Recognition of a Pseudomonas DUF2513 protein by an antibody Fv

Target, a DUF2513 domain-containing protein from Pseudomonas: MKRDLNIIFRIIHWLQESDHMQPLLGLPGVEPDLFKYHAWLMSETGLIRLNDNELFQPHILTWEGHEFADSNYRAMREVALDAANAVKIAAIAAEQTESA

Starting Fv, numbered sequentially along each chain: VH: QVQLVQSGAEVKKPGSSVKVSCKASGGTLFNHKVSWVRQAPGQGLEWMGWISPLIGTTNYAQKFQGRVIITADESSNTAYMELNSLKSEDTAVYYCAKRDPILVGEETKEVQYLWSIWGQGTMVTVSS VL: DIVLTQTPLSLPVSLGDQASISCRSSQSLLHSNGYTYLHWYLQKPGQSPKLLIYKVSNRLSGVPDRFSGSGSGTDFTLKISRVEAEDLGVYFCSQTVQSSPLTFGAGTKLELK

This is the structural model for those sequences.
């Protein structure tokens, strides 16, 4: 499996938005094994801590994880906006089909 | 490290609108949630809503739904709170606050998300 | 909305006194993750609120150890073992057990007799 910075930044963004340290169970459009691979990789490099259930669920963004996010802020914003734009584009396409 | 500086005091008439700015320095505003909280003279703190600025998601207190608009501008590193249809009871000091990761245990590397960074406040007076 | 009720609303003290401030919530502030999301702020005249204690009893760096928080469920207490002049102001409890809304107590003014 290949490292994908898009998946890494999506995990980080979700953990930054967490109000109560809920574990992340998966990402839309990401195969379960690929998600687990990235969770493992991020834990091994000190960016996150996993949930203690052996399911490879990202749970806590570490201080180093926050520093990594801040150092890559523009790339992280680009990933978040692309994901939001994909949802917006799908909604616009559904609306235009209905109107036509 | 991040500091929040708000726009100056405003005097408004009933029925008008006010837009208060909150500029961040020493770091980006866009990495974590920003709340707006107001305090009427001699009274407590009242949460109005927050924005998650990275993608622009907002959440408003029910009391302010339909009257408040919270926005953020990346190029100026600034958040805004607009309150419409002002009444005399909207006279208050308006604060912005940032939820930031704080390293609370350097030895343990423990991080907490805390509403710890506040602007200086902006007095908005609504009078005839 | 979760209502936080503080008592007393005004607390006159002499310097060196012990002070005790109560915060009661309309429902439990214990989250299913096992943490209790009750926090304490100090607001001095003409200043913005400053966070002192998070999640019941944890002092932020630079907060003197004469400040201590305690409690569980719906009942919480902030104690100052020996009041100093720099401790005067208005104390607020707040909760973040829900993502929305965030709520605050009405405040307790700690003032000289």
């Amino acid at each position: 499996m290949k490292r994908d910075l898009n998946i890494i930044f999506r995990i980080i963004h979700w953990l930054q938005e967490s109000d109560h340290m809920q574990p992340l169970l998966g990402l839309p459009g990401v195969e379960p094994d690929l998600f687990k691979y990235h969770a493992w990789l991020m834990s091994e490099t000190g960016l996150i801590r996993l949930n203690d259930n052996e399911l490879f669920q990202p749970h806590i963004l570490t201080w180093e994880g926050h520093e990594f996010a801040d150092s890559n802020y523009r790339a992280m914003r680009e990933v978040a906006l692309d994901a939001a734009n994909a949802v917006k584009i799908a909604a616009i396409a559904a609306e235009q089909t209905e109107s036509a | 490290q991040v500091q929040l500086v708000q726009s100056g005091a405003e005097v408004k008439k009933p029925g008008s609108s006010v837009k208060v700015s909150c500029k961040a320095s020493g770091g980006t505003l866009f990495n974590h949630k920003v709340s707006w909280v107001r305090q009427a003279p001699g009274q407590g703190l009242e949460w109005m809503g927050w924005i998650s600025p990275l993608i622009g998601t907002t959440n408003y207190a029910q009391k302010f739904q339909g009257r408040v608009i919270i926005t953020a501008d990346e190029s100026s590193n600034t958040a805004y709170m607009e309150l419409n249809s002002l009444k005399s009871e909207d006279t208050a000091v308006y604060y912005c606050a940032k939820r930031d990761p704080i390293l609370v245990g350097e030895e343990t590397k423990e991080v907490q998300y805390l509403w710890s960074i506040w602007g200086q406040g902006t007095m908005v007076t609504v009078s005839s | 909305d979760i209502v936080l009720t503080q008592t007393p609303l005004s607390l006159p003290v002499s310097l060196g006194d012990q002070a005790s401030i109560s915060c009661r919530s309309s429902q439990s502030l214990l989250h299913s993750n096992g943490y209790t999301y009750l926090h304490w702020y100090l607001q001095k005249p003409g200043q913005s609120p400053k966070l002192l204690i998070y999640k019941v009893s944890n002092r932020l760096s630079g907060v003197p150890d004469r400040f201590s928080g305690s409690g569980s469920g719906t009942d919480f207490t902030l104690k100052i073992s020996r009041v100093e002049a720099e401790d005067l102001g208005v104390y607020f409890c707040s909760q973040t057990v829900q993502s929305s809304p965030l709520t605050f107590g009405a405040g307790t003014k700690l003032e000289l007799k």

All structures and outcomes described here were computed predictions, and no binding was measured.

Design 1. The heavy-chain edit T28N, in CDR-H1, was predicted to weaken binding greatly. Thr28 had made no steady contact with the target, whereas Asn28 packed against target Tyr73. Elsewhere, the backbone of heavy-chain Thr108 lost its hydrogen bond to target Arg49. These small changes did not account for so large an effect. The starting sequence remained the working design.

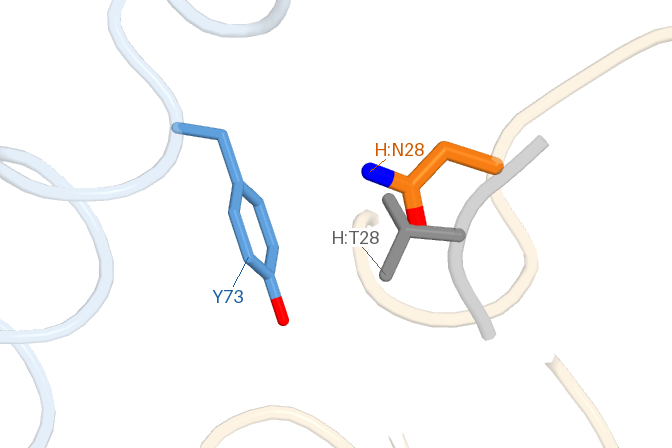
Heavy-chain T28N beside target Tyr73, with the old side chain in gray, the new one in orange and target residues in blue. Only one of the repeated predictions is pictured each time, with dashes for its possible hydrogen bonds; the text goes by what most predictions agree on, which may be fewer bonds.

Design 2. With heavy-chain H32G, also in CDR-H1, predicted binding was weaker. His32 had rested against target Gln16, and glycine, having no side chain, kept no steady contact. Heavy-chain Tyr113 also lost its packing on Gln16 and its hydrogen bond to the backbone of target Leu15, which suggested that the histidine helped to hold CDR-H3 in place. The edit was discarded.

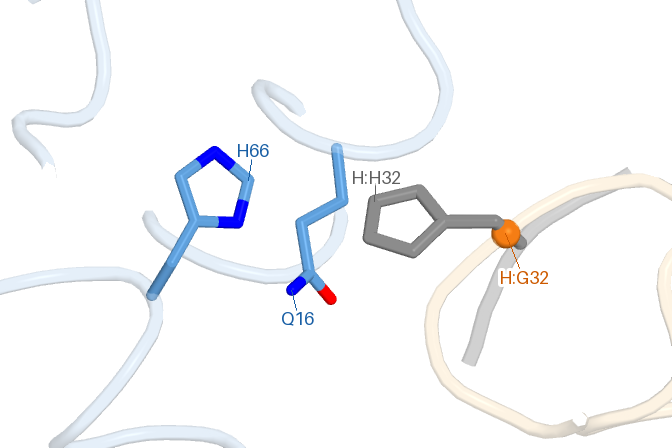
Heavy-chain H32G with target Gln16 and His66.

Design 3. Heavy-chain V111Y, in CDR-H3, improved the modelled interface. Valine had touched only target Trp63. Tyrosine packed against target Met21, Leu61, Trp63 and His66, and formed hydrogen bonds with His66 and the Leu61 backbone. A large ring with a polar tip appeared to suit this site, covering nonpolar surface while reaching polar partners. Heavy-chain Phe30, Leu54 and Pro101 gained packing on target Arg77, Met76 and Trp63, respectively, although hydrogen bonds from heavy-chain Arg99 to the target Ser18 backbone and from heavy-chain Thr108 to target Arg49 were lost. This variant became the working design.

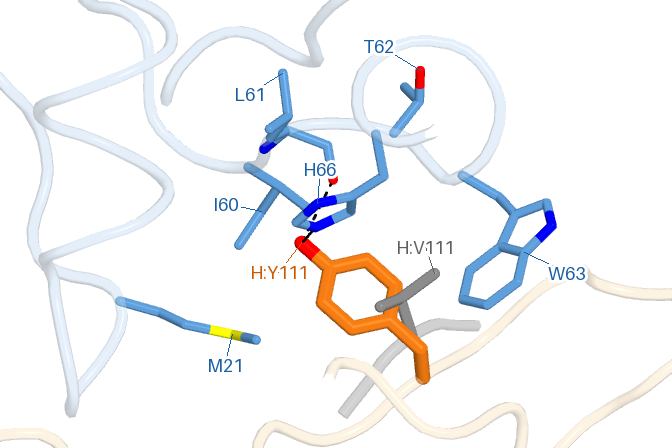
Heavy-chain V111Y among target Met21, Ile60, Leu61, Thr62, Trp63 and His66.

Design 4. The heavy-chain edit K33H, in CDR-H1, was predicted to be strongly deleterious. Lys33 had formed a salt bridge with target Asp19; with histidine, the Fv could not be placed reliably on the target. Histidine is shorter and mostly uncharged at neutral pH, so it was probably a poor partner for the carboxylate. Lysine was retained.

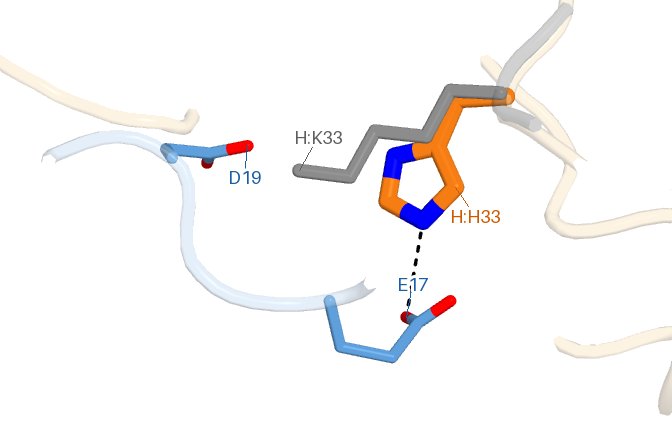
Heavy-chain K33H near target Glu17 and Asp19.

Design 5. Light-chain N33Q, in CDR-L1, made predicted binding much weaker. Asn33 had been hydrogen-bonded to the backbone of target His20, and the variant gave no trustworthy binding mode. Glutamine carries the same amide one methylene farther out, so the bond may have depended on exact reach. The working design was unchanged.

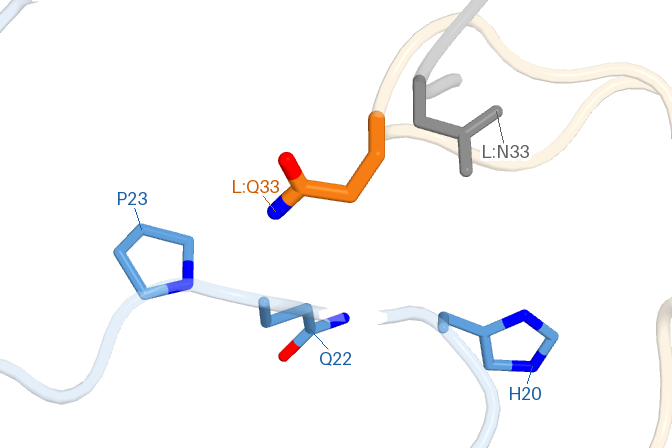
Light-chain N33Q with target His20, Gln22 and Pro23.

Design 6. On introduction of light-chain Y37Q, also in CDR-L1, the modelled interface deteriorated sharply. Tyr37 had packed against target His20, and with glutamine the arrangement of the complex became uncertain. A flexible amide presumably could not replace the broad, flat surface that the ring offered the imidazole. The edit was rejected.

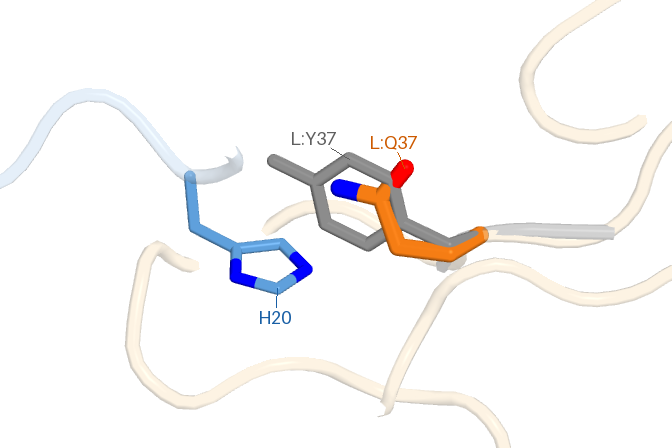
Light-chain Y37Q beside target His20, with the variant superimposed on the earlier design's pose.

Design 7. Heavy-chain I55Y, in CDR-H2, was predicted to strengthen binding. Isoleucine had packed against target Ala80 and Leu81. Tyrosine kept Ala80, gave up Leu81 and reached His13, thereby touching two helical segments far apart in the target sequence. It formed no new hydrogen bond, so the benefit probably came from the reach and packing of the ring. The working design now carried both V111Y and I55Y.

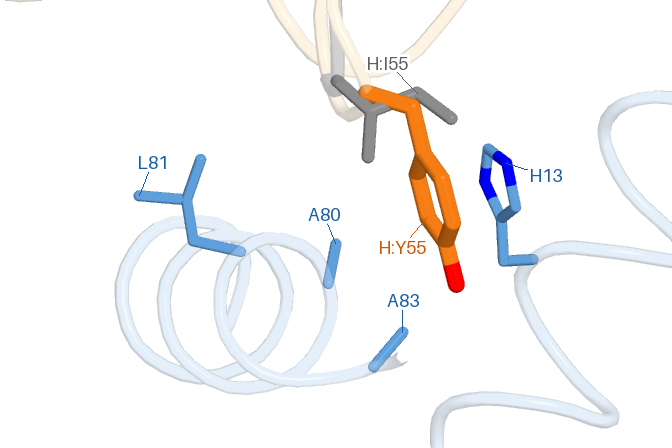
Heavy-chain I55Y with target His13, Ala80, Leu81 and Ala83.

Design 8. Predicted binding was far weaker after the heavy-chain edit Y111Q. In the working design, Tyr111 lay against target Met21, Ile60, Leu61, Trp63 and His66. Glutamine kept only the packing on His66 and made neither of the tyrosine's hydrogen bonds. Heavy-chain Pro101 and Leu103 also lost contact with Trp63, and heavy-chain Tyr113 lost its hydrogen bond to His66. The ring thus seemed to support neighbouring CDR-H3 contacts as well as its own, and it was kept.

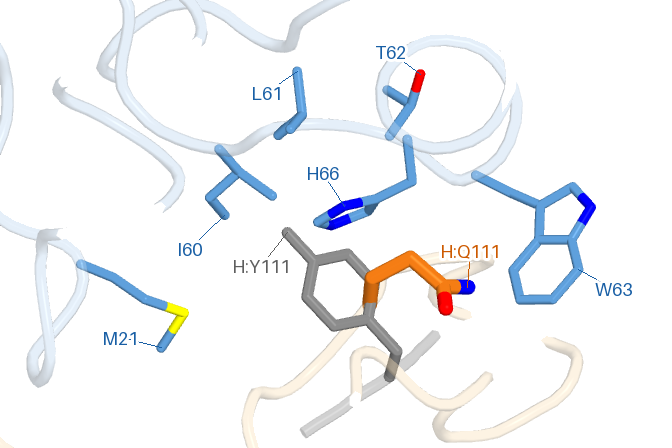
Heavy-chain Y111Q among target Met21, Ile60, Leu61, Thr62, Trp63 and His66.

Design 9. Heavy-chain Y113K, in CDR-H3, caused the modelled interface to deteriorate markedly. Tyr113 had packed against target Gln16, Met21 and His66, with hydrogen bonds to His66 and the Leu15 backbone. Lysine bonded to the backbone of target Leu15, Gln16 and Ser18 but lost the packing and the bond to His66. Light-chain Tyr35 took up a contact with Met21 as heavy-chain Tyr111 lost one, and light-chain His31 lost its hydrogen bond to target His20. The added backbone bonds apparently could not compensate for the ring, and the edit was dropped.

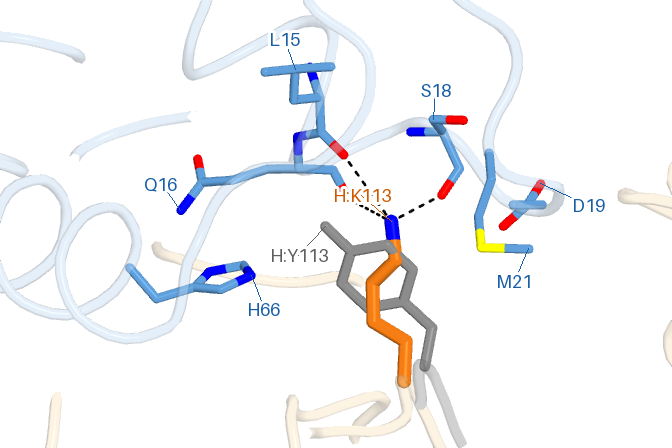
Heavy-chain Y113K with target Leu15, Gln16, Ser18, Asp19, Met21 and His66.

Design 10. The heavy-chain edit F30Y, in CDR-H1, was predicted to be deleterious. Phe30 had packed against target Tyr73 and Arg77, whereas tyrosine kept only Arg77. The added hydroxyl found no hydrogen-bonding partner on the target and may have displaced the ring. Although heavy-chain Asn31 gained a hydrogen bond to the backbone of target Ala69, phenylalanine stayed in the working design.

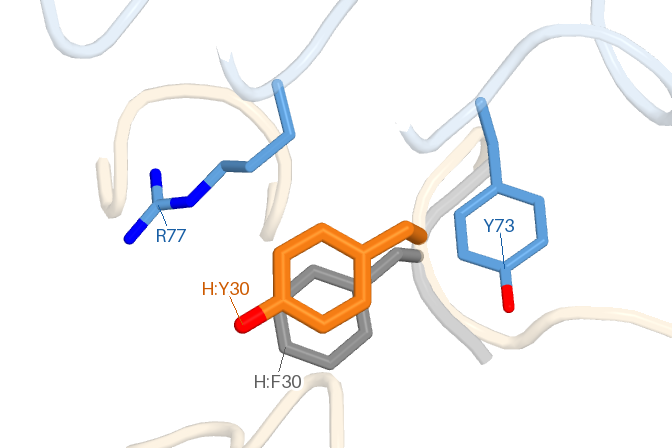
Heavy-chain F30Y beside target Tyr73 and Arg77.

Design 11. Heavy-chain S52I, in CDR-H2, weakened predicted binding. The serine had formed a hydrogen bond with target Glu17, and isoleucine merely packed against that residue. Replacing a hydroxyl with hydrocarbon probably left the carboxylate partly shielded from water and short of a partner. The edit was not carried forward.

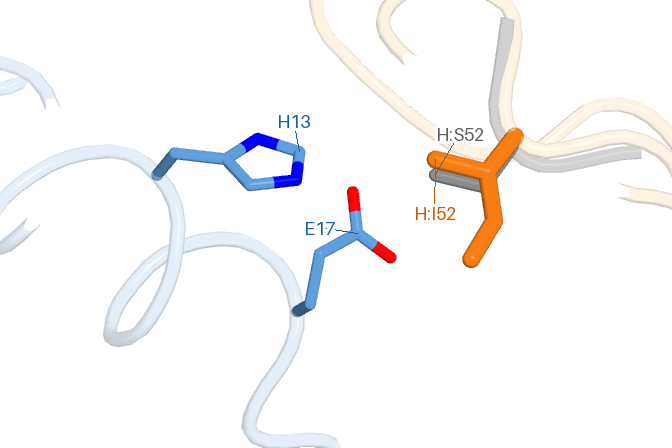
Heavy-chain S52I near target His13 and Glu17.

Design 12. With light-chain Y37R, predicted binding was again much weaker. The packing of Tyr37 on target His20 gave way to a complex with no dependable orientation. Arginine has a planar end group, but it is charged and sits on a flexible chain. Together with Y37Q, this result suggested a need for an aromatic ring, and tyrosine was retained.

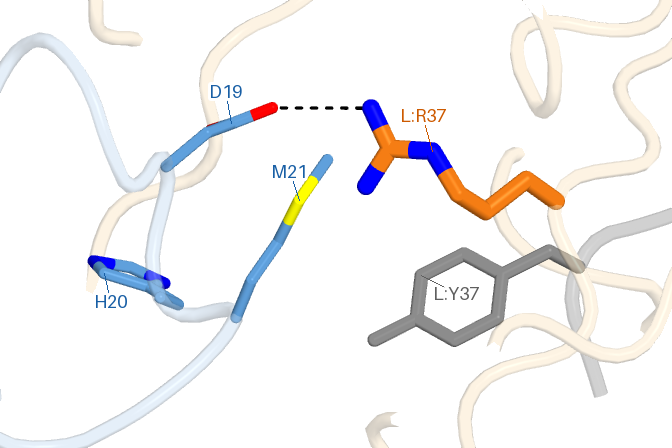
Light-chain Y37R with target Asp19, His20 and Met21.

Design 13. Heavy-chain Y113F was predicted to weaken binding severely. Without the hydroxyl, the ring still touched target His66 but lost both hydrogen bonds and its packing on target Gln16 and Met21. As with Y113K, Met21 exchanged heavy-chain Tyr111 for light-chain Tyr35, and light-chain His31 lost its bond to target His20. Heavy-chain Tyr111 gained contact with target Thr62, while heavy-chain Leu54 shifted from target Met76 to Ala80. The two variants implied that position 113 needed ring and hydroxyl together, so the working design stood.

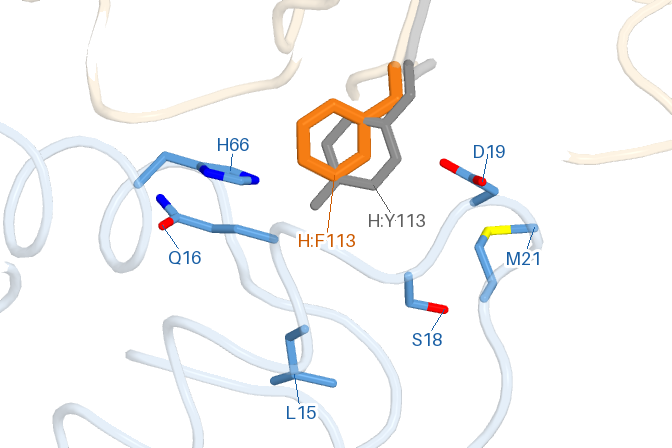
Heavy-chain Y113F with target Leu15, Gln16, Ser18, Asp19, Met21 and His66.

Design 14. The modelled interface deteriorated greatly with heavy-chain Y111D. In place of the tyrosine's extensive packing and its hydrogen bonds to target Leu61 and His66, no credible complex emerged. Aspartate was probably too short to fill the site and would have brought a charge against largely nonpolar side chains. The edit was set aside.

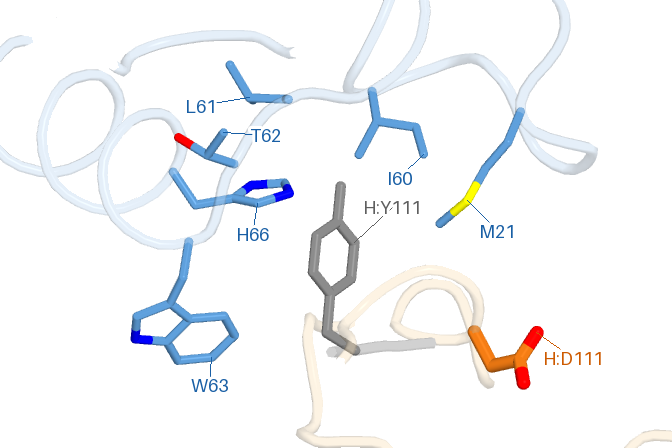
Heavy-chain Y111D among target Met21, Ile60, Leu61, Thr62, Trp63 and His66, with the variant superimposed on the earlier design's pose.

Design 15. Light-chain S99F, in CDR-L3, was predicted to be highly deleterious. Ser99 had been hydrogen-bonded to target Asp19, which phenylalanine only grazed. Heavy-chain Lys33 gained a salt bridge with target Glu17, and heavy-chain Arg99 regained its bond to the target Ser18 backbone, but these did not offset the change. As with S52I, a bulky nonpolar group seemed ill suited to a carboxylate, and serine was kept.

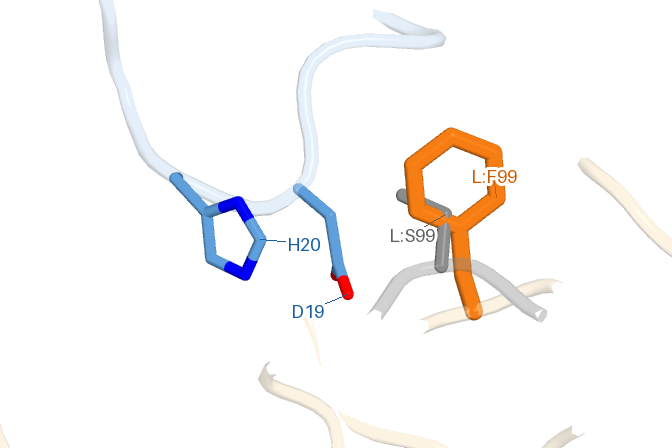
Light-chain S99F beside target Asp19 and His20.

The best design overall was design 7, which combined heavy-chain V111Y and I55Y. Its interface was modelled with confidence, and its predicted binding was much stronger than that of the starting Fv.

Its sequence: VH: QVQLVQSGAEVKKPGSSVKVSCKASGGTLFNHKVSWVRQAPGQGLEWMGWISPLYGTTNYAQKFQGRVIITADESSNTAYMELNSLKSEDTAVYYCAKRDPILVGEETKEYQYLWSIWGQGTMVTVSS VL: DIVLTQTPLSLPVSLGDQASISCRSSQSLLHSNGYTYLHWYLQKPGQSPKLLIYKVSNRLSGVPDRFSGSGSGTDFTLKISRVEAEDLGVYFCSQTVQSSPLTFGAGTKLELK

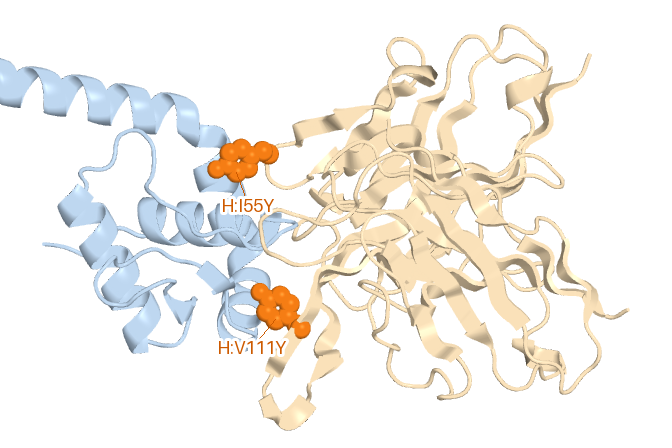
The whole final complex, with the target in pale blue, the Fv in pale orange and the side chains that differ from the start as orange spheres.

Against this target, the predictions favored aromatic packing combined with well-placed polar groups. The surface around target Met21, Leu61, Trp63 and His66 was best served by tyrosines at heavy-chain 111 and 113, each contributing both packing and hydrogen bonds. Along the target helices, the preferred residues were heavy-chain Tyr55 against His13 and Ala80, Phe30 against Tyr73 and Arg77, and His32 against Gln16. Acidic target Glu17 and Asp19 called for the small hydroxyls of heavy-chain Ser52 and light-chain Ser99 and the positive charge of heavy-chain Lys33, alongside the unedited salt bridge of heavy-chain Arg99. Target His20 was best met by the ring of light-chain Tyr37 and the short amide of light-chain Asn33.

The predictions disfavored replacing interface rings with non-aromatic residues and placing nonpolar bulk beside the carboxylates. They also argued against seemingly mild edits, including heavy-chain T28N, F30Y and Y113F and light-chain N33Q; in the last three, a single hydroxyl or methylene was enough to weaken predicted binding.